# Side-chain requirements of a minibinder for a DUF1330 protein

This site on a DUF1330 domain-containing protein from Alphaproteobacteria posed a problem of mixed chemistry. A leucine lay among the lysines and acidic residues of a helix, with an arginine on a nearby strand, so a binder had to cover nonpolar surface while accommodating charges of both signs. All structures and binding effects described here were predicted by computation, not measured.

Target sequence: MKGYWVCIYEKIHNEEKLKDYALKAKPAVEKFSGKFIIRGGKNRTNDGINSPRTVVVEFPDYNTAIECYDSKDYKEAHNILIGHAERHHQIVEGS

Starting 70-residue minibinder: NNLSESERQRLLSELDDLINAFIDSDVSGERALEIIQRLLALYIAIKAGDQEAVAEARRTMVEGRAHLAQ

Structure prediction before any mutation:
């Protein structure tokens, strides 16, 4: 069973910080065999709070998705984003 | 070379599009990442009014587009 990062942005306060984060997060995710299957694609919010950007990353399994999030490389990337965007980030096991 | 305001906004839009295209692509590797990180730094400088960054941004964009075409 695959592991997934499901990330729904509510607000982006600083686009430049988001870009900087994304550029550093990309190699961190790839190091753990993460594959971006949704990244900022065209979207429509039907219920709940509007979201300008959704990102979904697929990992080989749930534990690998956890290890990636907890890794040094990802934490360094994530620190760039803290305070500059509001998002729901969830790690979920697939079917 | 000093750009008009409209030329500056067009360049910033092109840089933004290229950076986002890379972020949302499967393109990877140290060199590609270095190029796009440099483009982001140049974007920030030009947005802040640094006219000297324009020529380097244009040259670096050519290299960045080449990486996206691979």
């Amino acid at each position: 069973m695959k592991g997934y990062w499901v990330c729904i942005y509510e607000k982006i306060h600083n686009e430049e910080k988001l870009k900087d984060y994304a550029l550093k997060a990309k190699p961190a995710v790839e190091k753990f065999s993460g594959k971006f299957i949704i990244r900022g694609g065209k979207n429509r919010t039907n219920d709940g709070i509007n979201s300008p950007r959704t990102v979904v990353v697929e990992f080989p399994d749930y534990n690998t998705a956890i290890e990636c999030y907890d890794s040094k490389d990802y934490k360094e990337a994530h620190n760039i984003l803290i305070g500059h965007a509001e998002r729901h980030h969830q790690i979920v096991e697939g079917s | 070379n000093n750009l008009s305001e409209s030329e500056r906004q067009r360049l910033l839009s092109e840089l933004d599009d290229l950076i986002n295209a890379f972020i949302d692509s499967d393109v990877s590797g140290e060199r590609a990442l270095e190029i796009i990180q440099r483009l982001l730094a140049l974007y920030i400088a030009i947005k802040a009014g640094d006219q000297e960054a324009v020529a380097e941004a244009r040259r670096t964009m050519v290299e960045g587009r080449a990486h996206l075409a691979q």

Each mutant was compared with the reference, the best design up to that point.

## The first two binder helices and their connecting loop

Binder Phe22 to Glu with Val27 to Trp was expected to hurt greatly. Phe22, in helix 1, had rested against target Leu23 and Lys26, while Val27 in the loop had shared a backbone hydrogen bond with Lys26. The mutant could not be placed reliably, so its contacts were unknown.

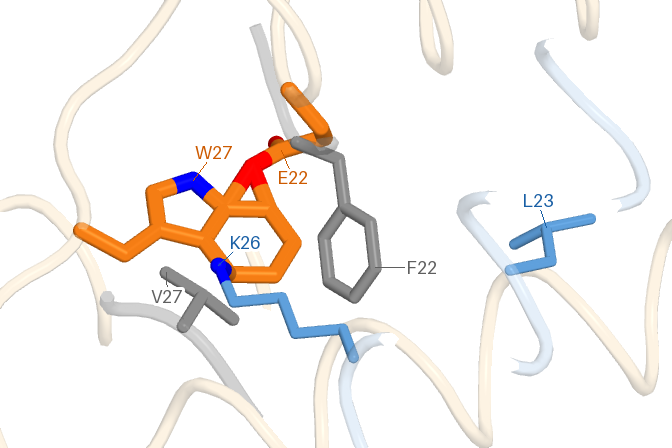
Binder Phe22 to Glu and Val27 to Trp near target Leu23 and Lys26, with old side chains gray, new ones orange and target residues blue. Each close-up shows one of several predicted models, with close polar atoms joined by dashes; a bond that most other predictions lack is treated as absent in the text.

Changing binder Asp24 to Trp and Lys47 to Val was expected to hurt severely. Asp24 had contacted target Arg39 and formed a salt bridge with Arg53, and Lys47 had paired with target Glu16. Losing both charges may explain why no dependable complex emerged.

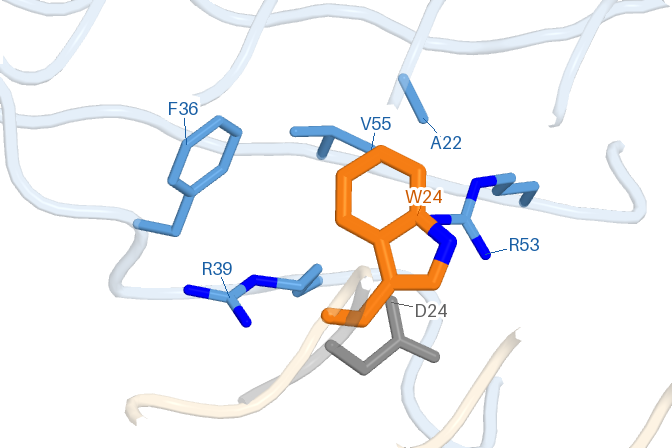
Binder Asp24 to Trp near target Phe36, Arg39 and Arg53.

In binder helix 2, Leu33 to Ala with Ile44 to His was expected to hurt badly. The original side chains had lain against target Leu23 and Glu16, respectively. Smaller or more polar replacements may have packed less well, although their placement was uncertain.

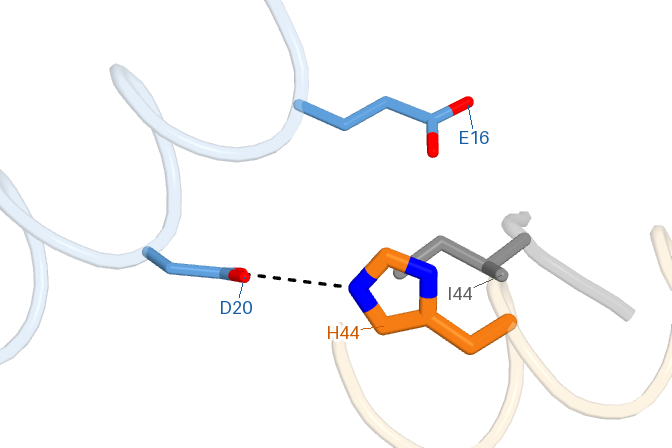
Binder Ile44 to His near target Glu16 and Asp20.

Binder Ile23 to Gln and Leu40 to Lys were together expected to hurt greatly. Both original residues had covered target Lys19 and Leu23. No reliable arrangement resulted, plausibly because polar groups were costly to bury there.

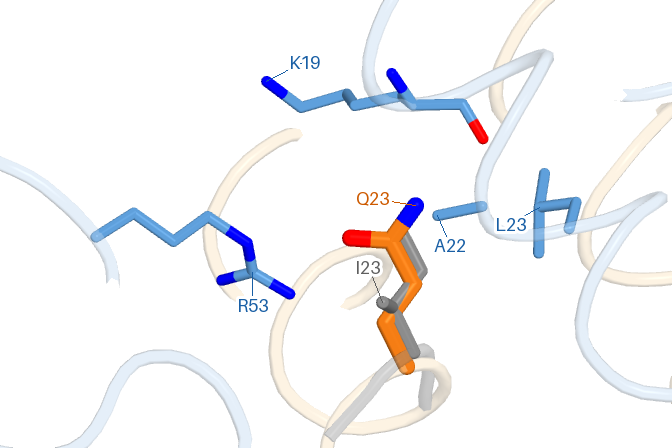
Binder Ile23 to Gln, overlaid on the reference pose, near target Lys19, Ala22 and Leu23.

Pairing binder Ile23 to Leu with Tyr43 to Val was expected to hurt severely. The first substitution reshaped a side chain that had met target Lys19, Ala22 and Leu23, and the second removed a ring from beside target Glu16. The new contacts could not be established.

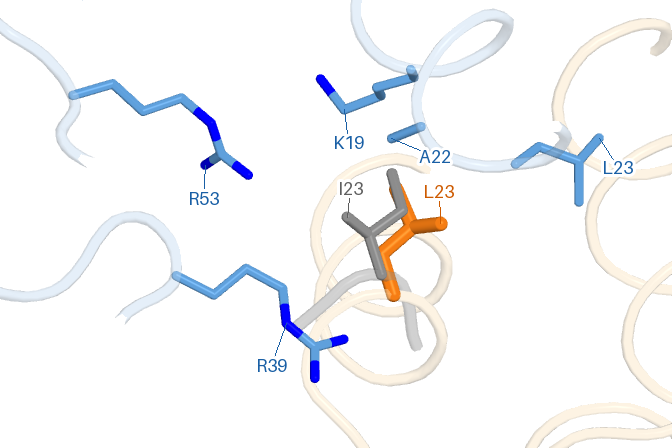
Binder Ile23 to Leu near target Lys19, Ala22 and Leu23.

## Around target Glu16 and Lys19

On its own, binder Asp16 to Glu was expected to hurt greatly. This helix 1 aspartate had formed a salt bridge with target Lys19. Glutamate kept the charge but gave no trustworthy complex, suggesting that side-chain length mattered.

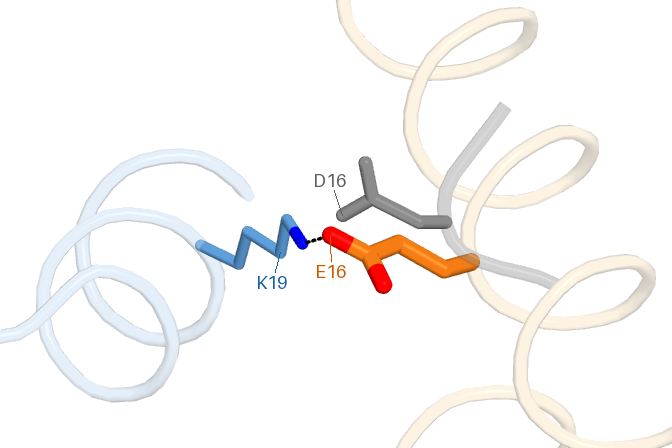
Binder Asp16 to Glu near target Lys19.

Binder Ile19 to Tyr with Ser25 to Gln was expected to hurt badly. Ile19 had leaned on target Lys19, and Ser25 in the loop had made backbone hydrogen bonds with target Lys26 and Arg39. Either larger residue might have disturbed the fit, but the geometry remained unresolved.

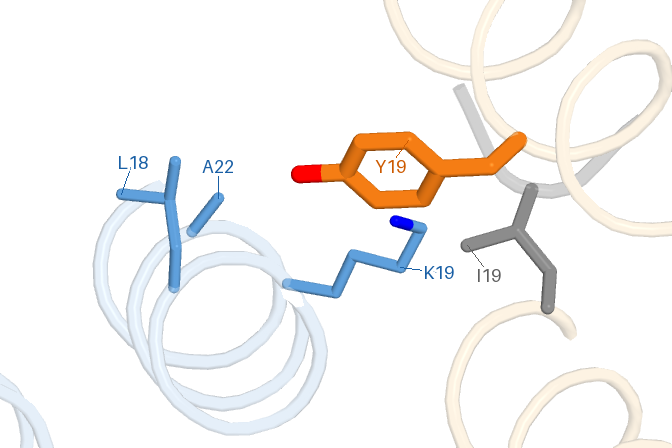
Binder Ile19 to Tyr, overlaid on the reference pose, near target Leu18, Lys19 and Ala22.

The single binder substitution Tyr43 to His was expected to hurt severely. The tyrosine had packed against target Glu16, and the mutant had no dependable placement. The smaller, more polar ring probably could not supply the same contact surface.

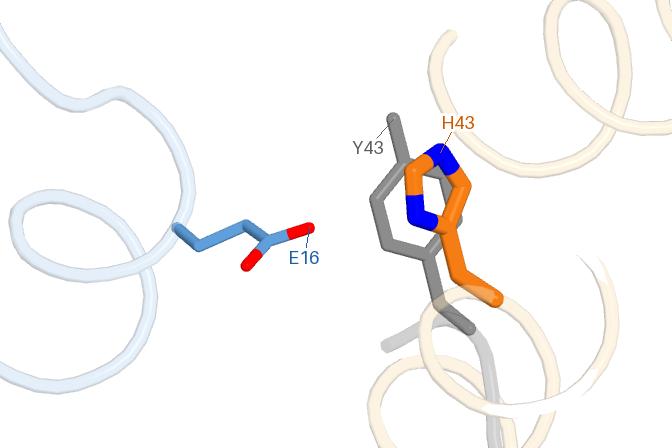
Binder Tyr43 to His near target Glu16.

Binder Phe22 to Gln with Tyr43 to Glu was expected to hurt greatly. Aromatic rings that had met target Leu23, Lys26 and Glu16 were removed. The new acid may also have repelled target Glu16, although no reliable structure confirmed this.

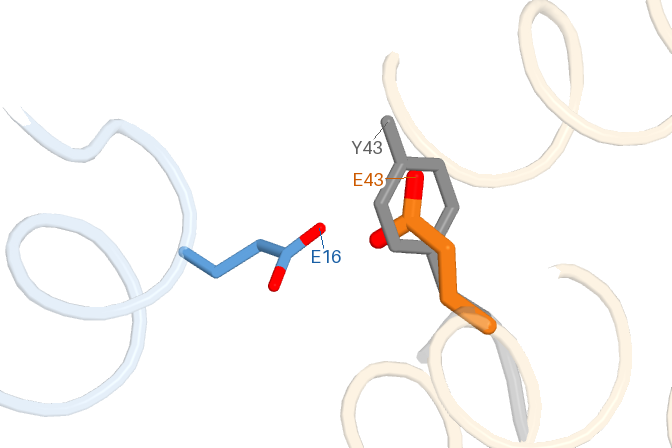
Binder Tyr43 to Glu, overlaid on the reference pose, near target Glu16.

Changing binder Asp16 to Gln and Lys47 to His was expected to hurt. These positions had formed salt bridges with target Lys19 and Glu16, respectively, which largely neutral replacements would be unlikely to sustain. The mutant's position on the target was uncertain.

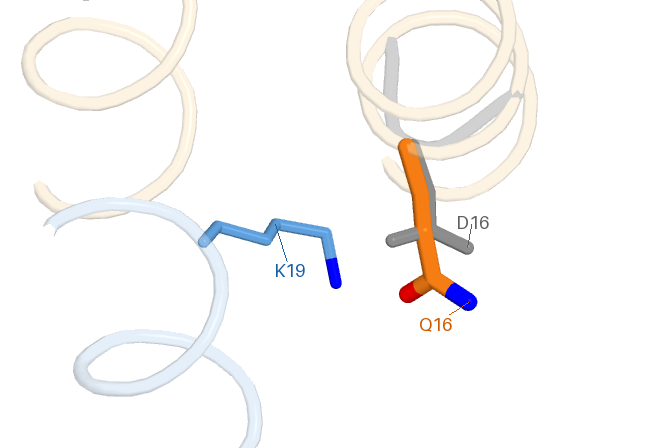
Binder Asp16 to Gln, overlaid on the reference pose, near target Lys19.

## Around target Leu23 and Arg39

Binder Asp24 to Trp with Gln37 to Val was expected to hurt badly. Asp24 had engaged target Arg39 and Arg53, while Gln37 had reached from helix 2 to target Leu23. Without a credible complex, lost charge and lost reach were both possible causes.

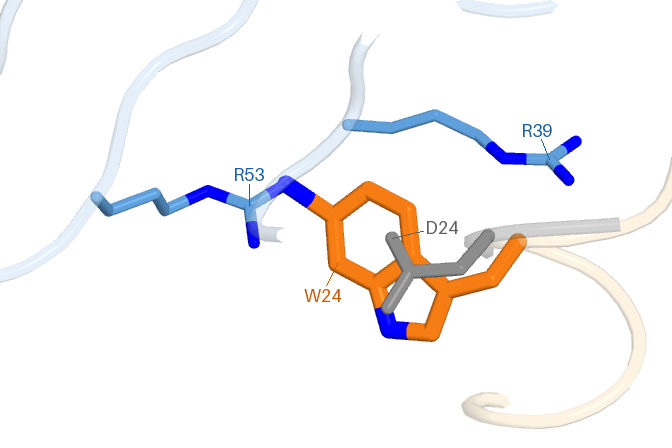
Binder Asp24 to Trp near target Arg39 and Arg53.

Together, binder Ile36 to Leu and Leu40 to Tyr were expected to hurt greatly. Both positions had touched target Leu23, and Leu40 had also met target Lys19 and Asp20. Tyrosine may have crowded this patch, but the new contacts were undetermined.

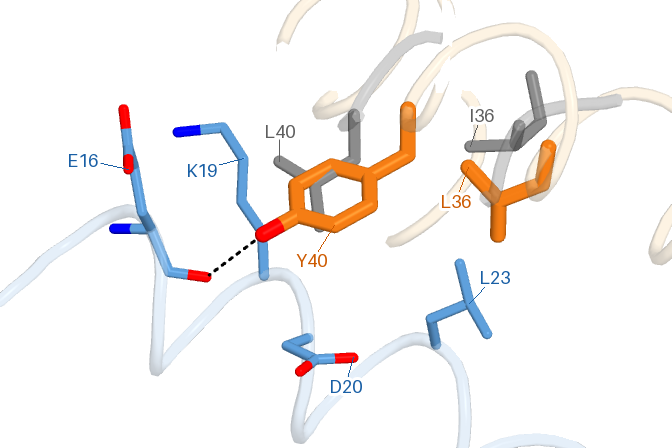
Binder Leu40 to Tyr and Ile36 to Leu near target Glu16, Lys19, Asp20 and Leu23.

Combining binder Ile23 to Leu with Asp24 to Trp was expected to hurt. It altered the side chain beside target Leu23 and removed the acid facing the target arginines, leaving no reliable placement. The contacts did not explain why the penalty was milder than in earlier mutants carrying either substitution.

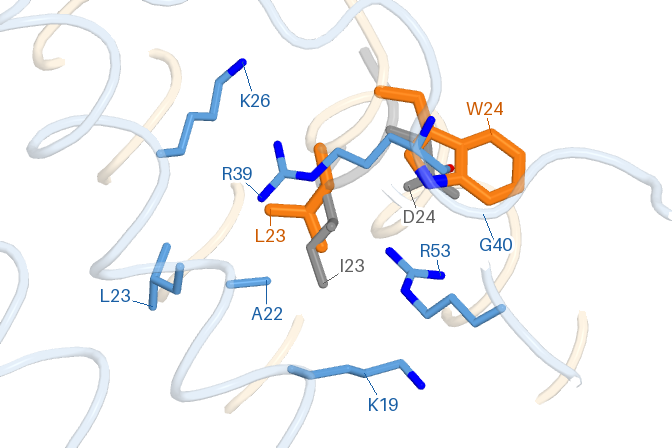
Binder Ile23 to Leu and Asp24 to Trp near target Ala22, Leu23, Arg39 and Arg53.

## The binder's contact face and the positions behind it

Binder Leu15 to Ile was expected to help, and this mutant became the reference. Neither side chain at this helix 1 position made a persistent contact with the target, so the interface offered no explanation.

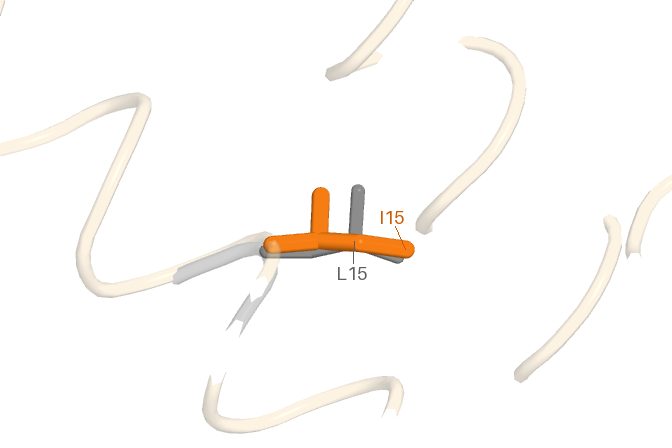
Binder Leu15 to Ile, with no target residue close enough to draw.

Binder Asn20 to Asp with Ile36 to Gly was expected to help, and both were carried forward. Asn20 had only grazed target Lys19, whereas the new aspartate formed a salt bridge and a backbone hydrogen bond with target Arg39. Gly36 gave up most of the isoleucine's contact with target Leu23.

Nearby, binder Ile19 shifted from target Lys19 to Leu23, and binder Phe22 and Ile23 gained backbone hydrogen bonds with target Lys26. Binder Ile23 lost contact with target Lys19, and binder Ser25 lost its bond to target Arg39. An added acid plausibly suited this basic patch, but neither substitution was tested alone.

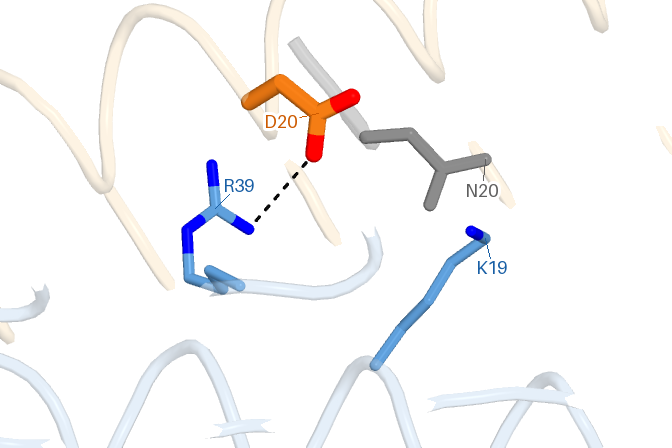
Binder Asn20 to Asp near target Lys19 and Arg39.

Changing binder Phe22 to Tyr and Ile23 to Phe was expected to hurt. Both positions kept their backbone hydrogen bonds with target Lys26 but lost their packing against target Leu23, while the new Phe23 reached target Phe36. Binder Asp20 also lost its backbone bond to target Arg39. Poorer coverage of the target leucine may have been responsible, even though binder Leu33 gained contact with it.

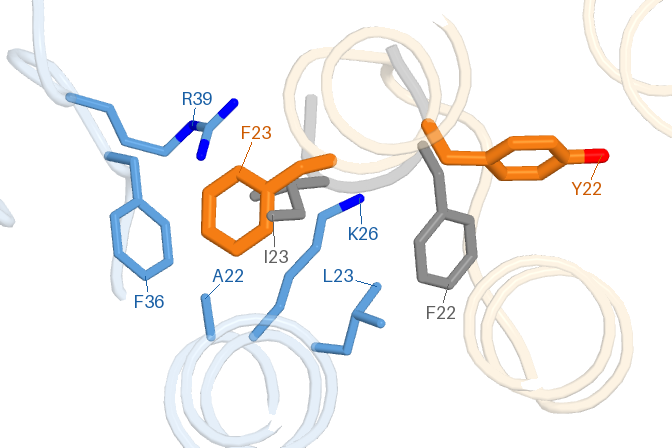
Binder Ile23 to Phe and Phe22 to Tyr near target Leu23, Lys26, Phe36 and Arg39.

Binder Ile15 to Leu, a reversion, with Thr60 to Leu in helix 3 was expected to help, and this mutant became the reference. Neither position steadily touched the target before or after. Binder Asp20 nevertheless switched its salt bridge from target Arg39 to Lys19, and binder Ile19 and Ile23 regained contact with that lysine. An indirect effect through the binder's fold was plausible, but the two contributions could not be separated.

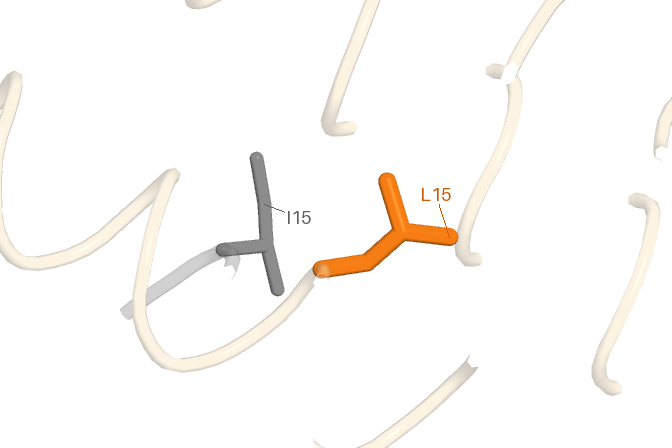
Binder Ile15 to Leu, with no target residue close enough to draw.

Binder Asp26 to Asn with Leu40 to His was expected to hurt greatly. Loop position 26 only brushed the target in either form. His40 hydrogen-bonded to the backbone of target Glu16 and packed against target Glu16, Asp20 and Leu23, but lacked the leucine's contact with target Lys19. Binder Ile19 and Leu33 also lost their packing against target Lys19 and Leu23, respectively, suggesting that the new bond did not repay the disturbance.

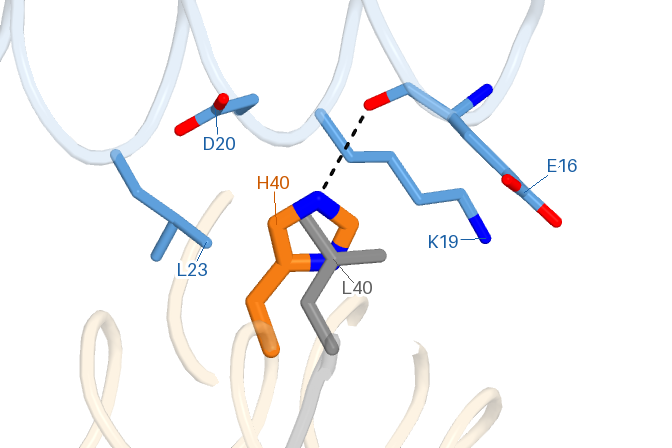
Binder Leu40 to His near target Glu16, Lys19, Asp20 and Leu23.

## The complete interface

The best design differed from the start by Asn20 to Asp, Ile36 to Gly and Thr60 to Leu. Together these substitutions were expected to help greatly, and the interface was modelled with confidence.

Final sequence: NNLSESERQRLLSELDDLIDAFIDSDVSGERALEIGQRLLALYIAIKAGDQEAVAEARRLMVEGRAHLAQ

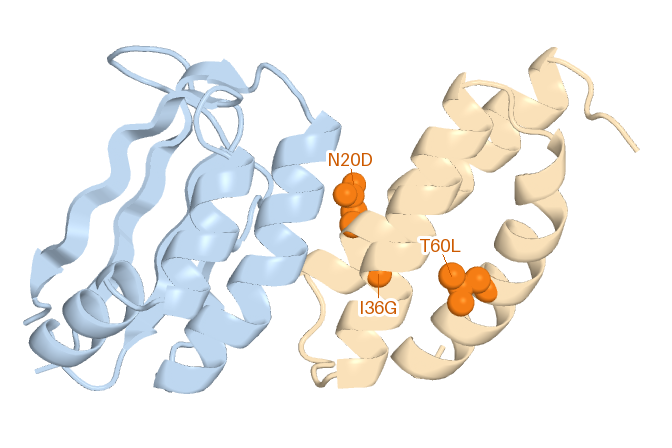
The final complex, with the target pale blue, the binder pale orange and side chains that differ from the start as orange spheres.

The predictions favored a nonpolar center, with binder Ile19, Ile23, Leu33 and Leu40 covering the target helix around Lys19 and Leu23. Complementary charges flanked it: binder Asp16 and Asp20 for target Lys19, binder Asp24 for target Arg39, and binder Lys47 for target Glu16. Binder Tyr43 and Ile44 packed against that glutamate, while binder Phe22, Ser25 and Val27 held target Lys26 through backbone hydrogen bonds.

The clearest interface preferences, from single substitutions, were for the short aspartate over glutamate at binder position 16 and tyrosine over histidine at 43. Paired substitutions argued, less directly, against polar or aromatic replacements at binder positions 23 and 40, leucine at 23, tryptophan at 24, and the loss of Phe22 or Lys47. Overall, the predictions favored closely fitted aliphatic side chains at the center, bordered by short acids facing the target's basic residues.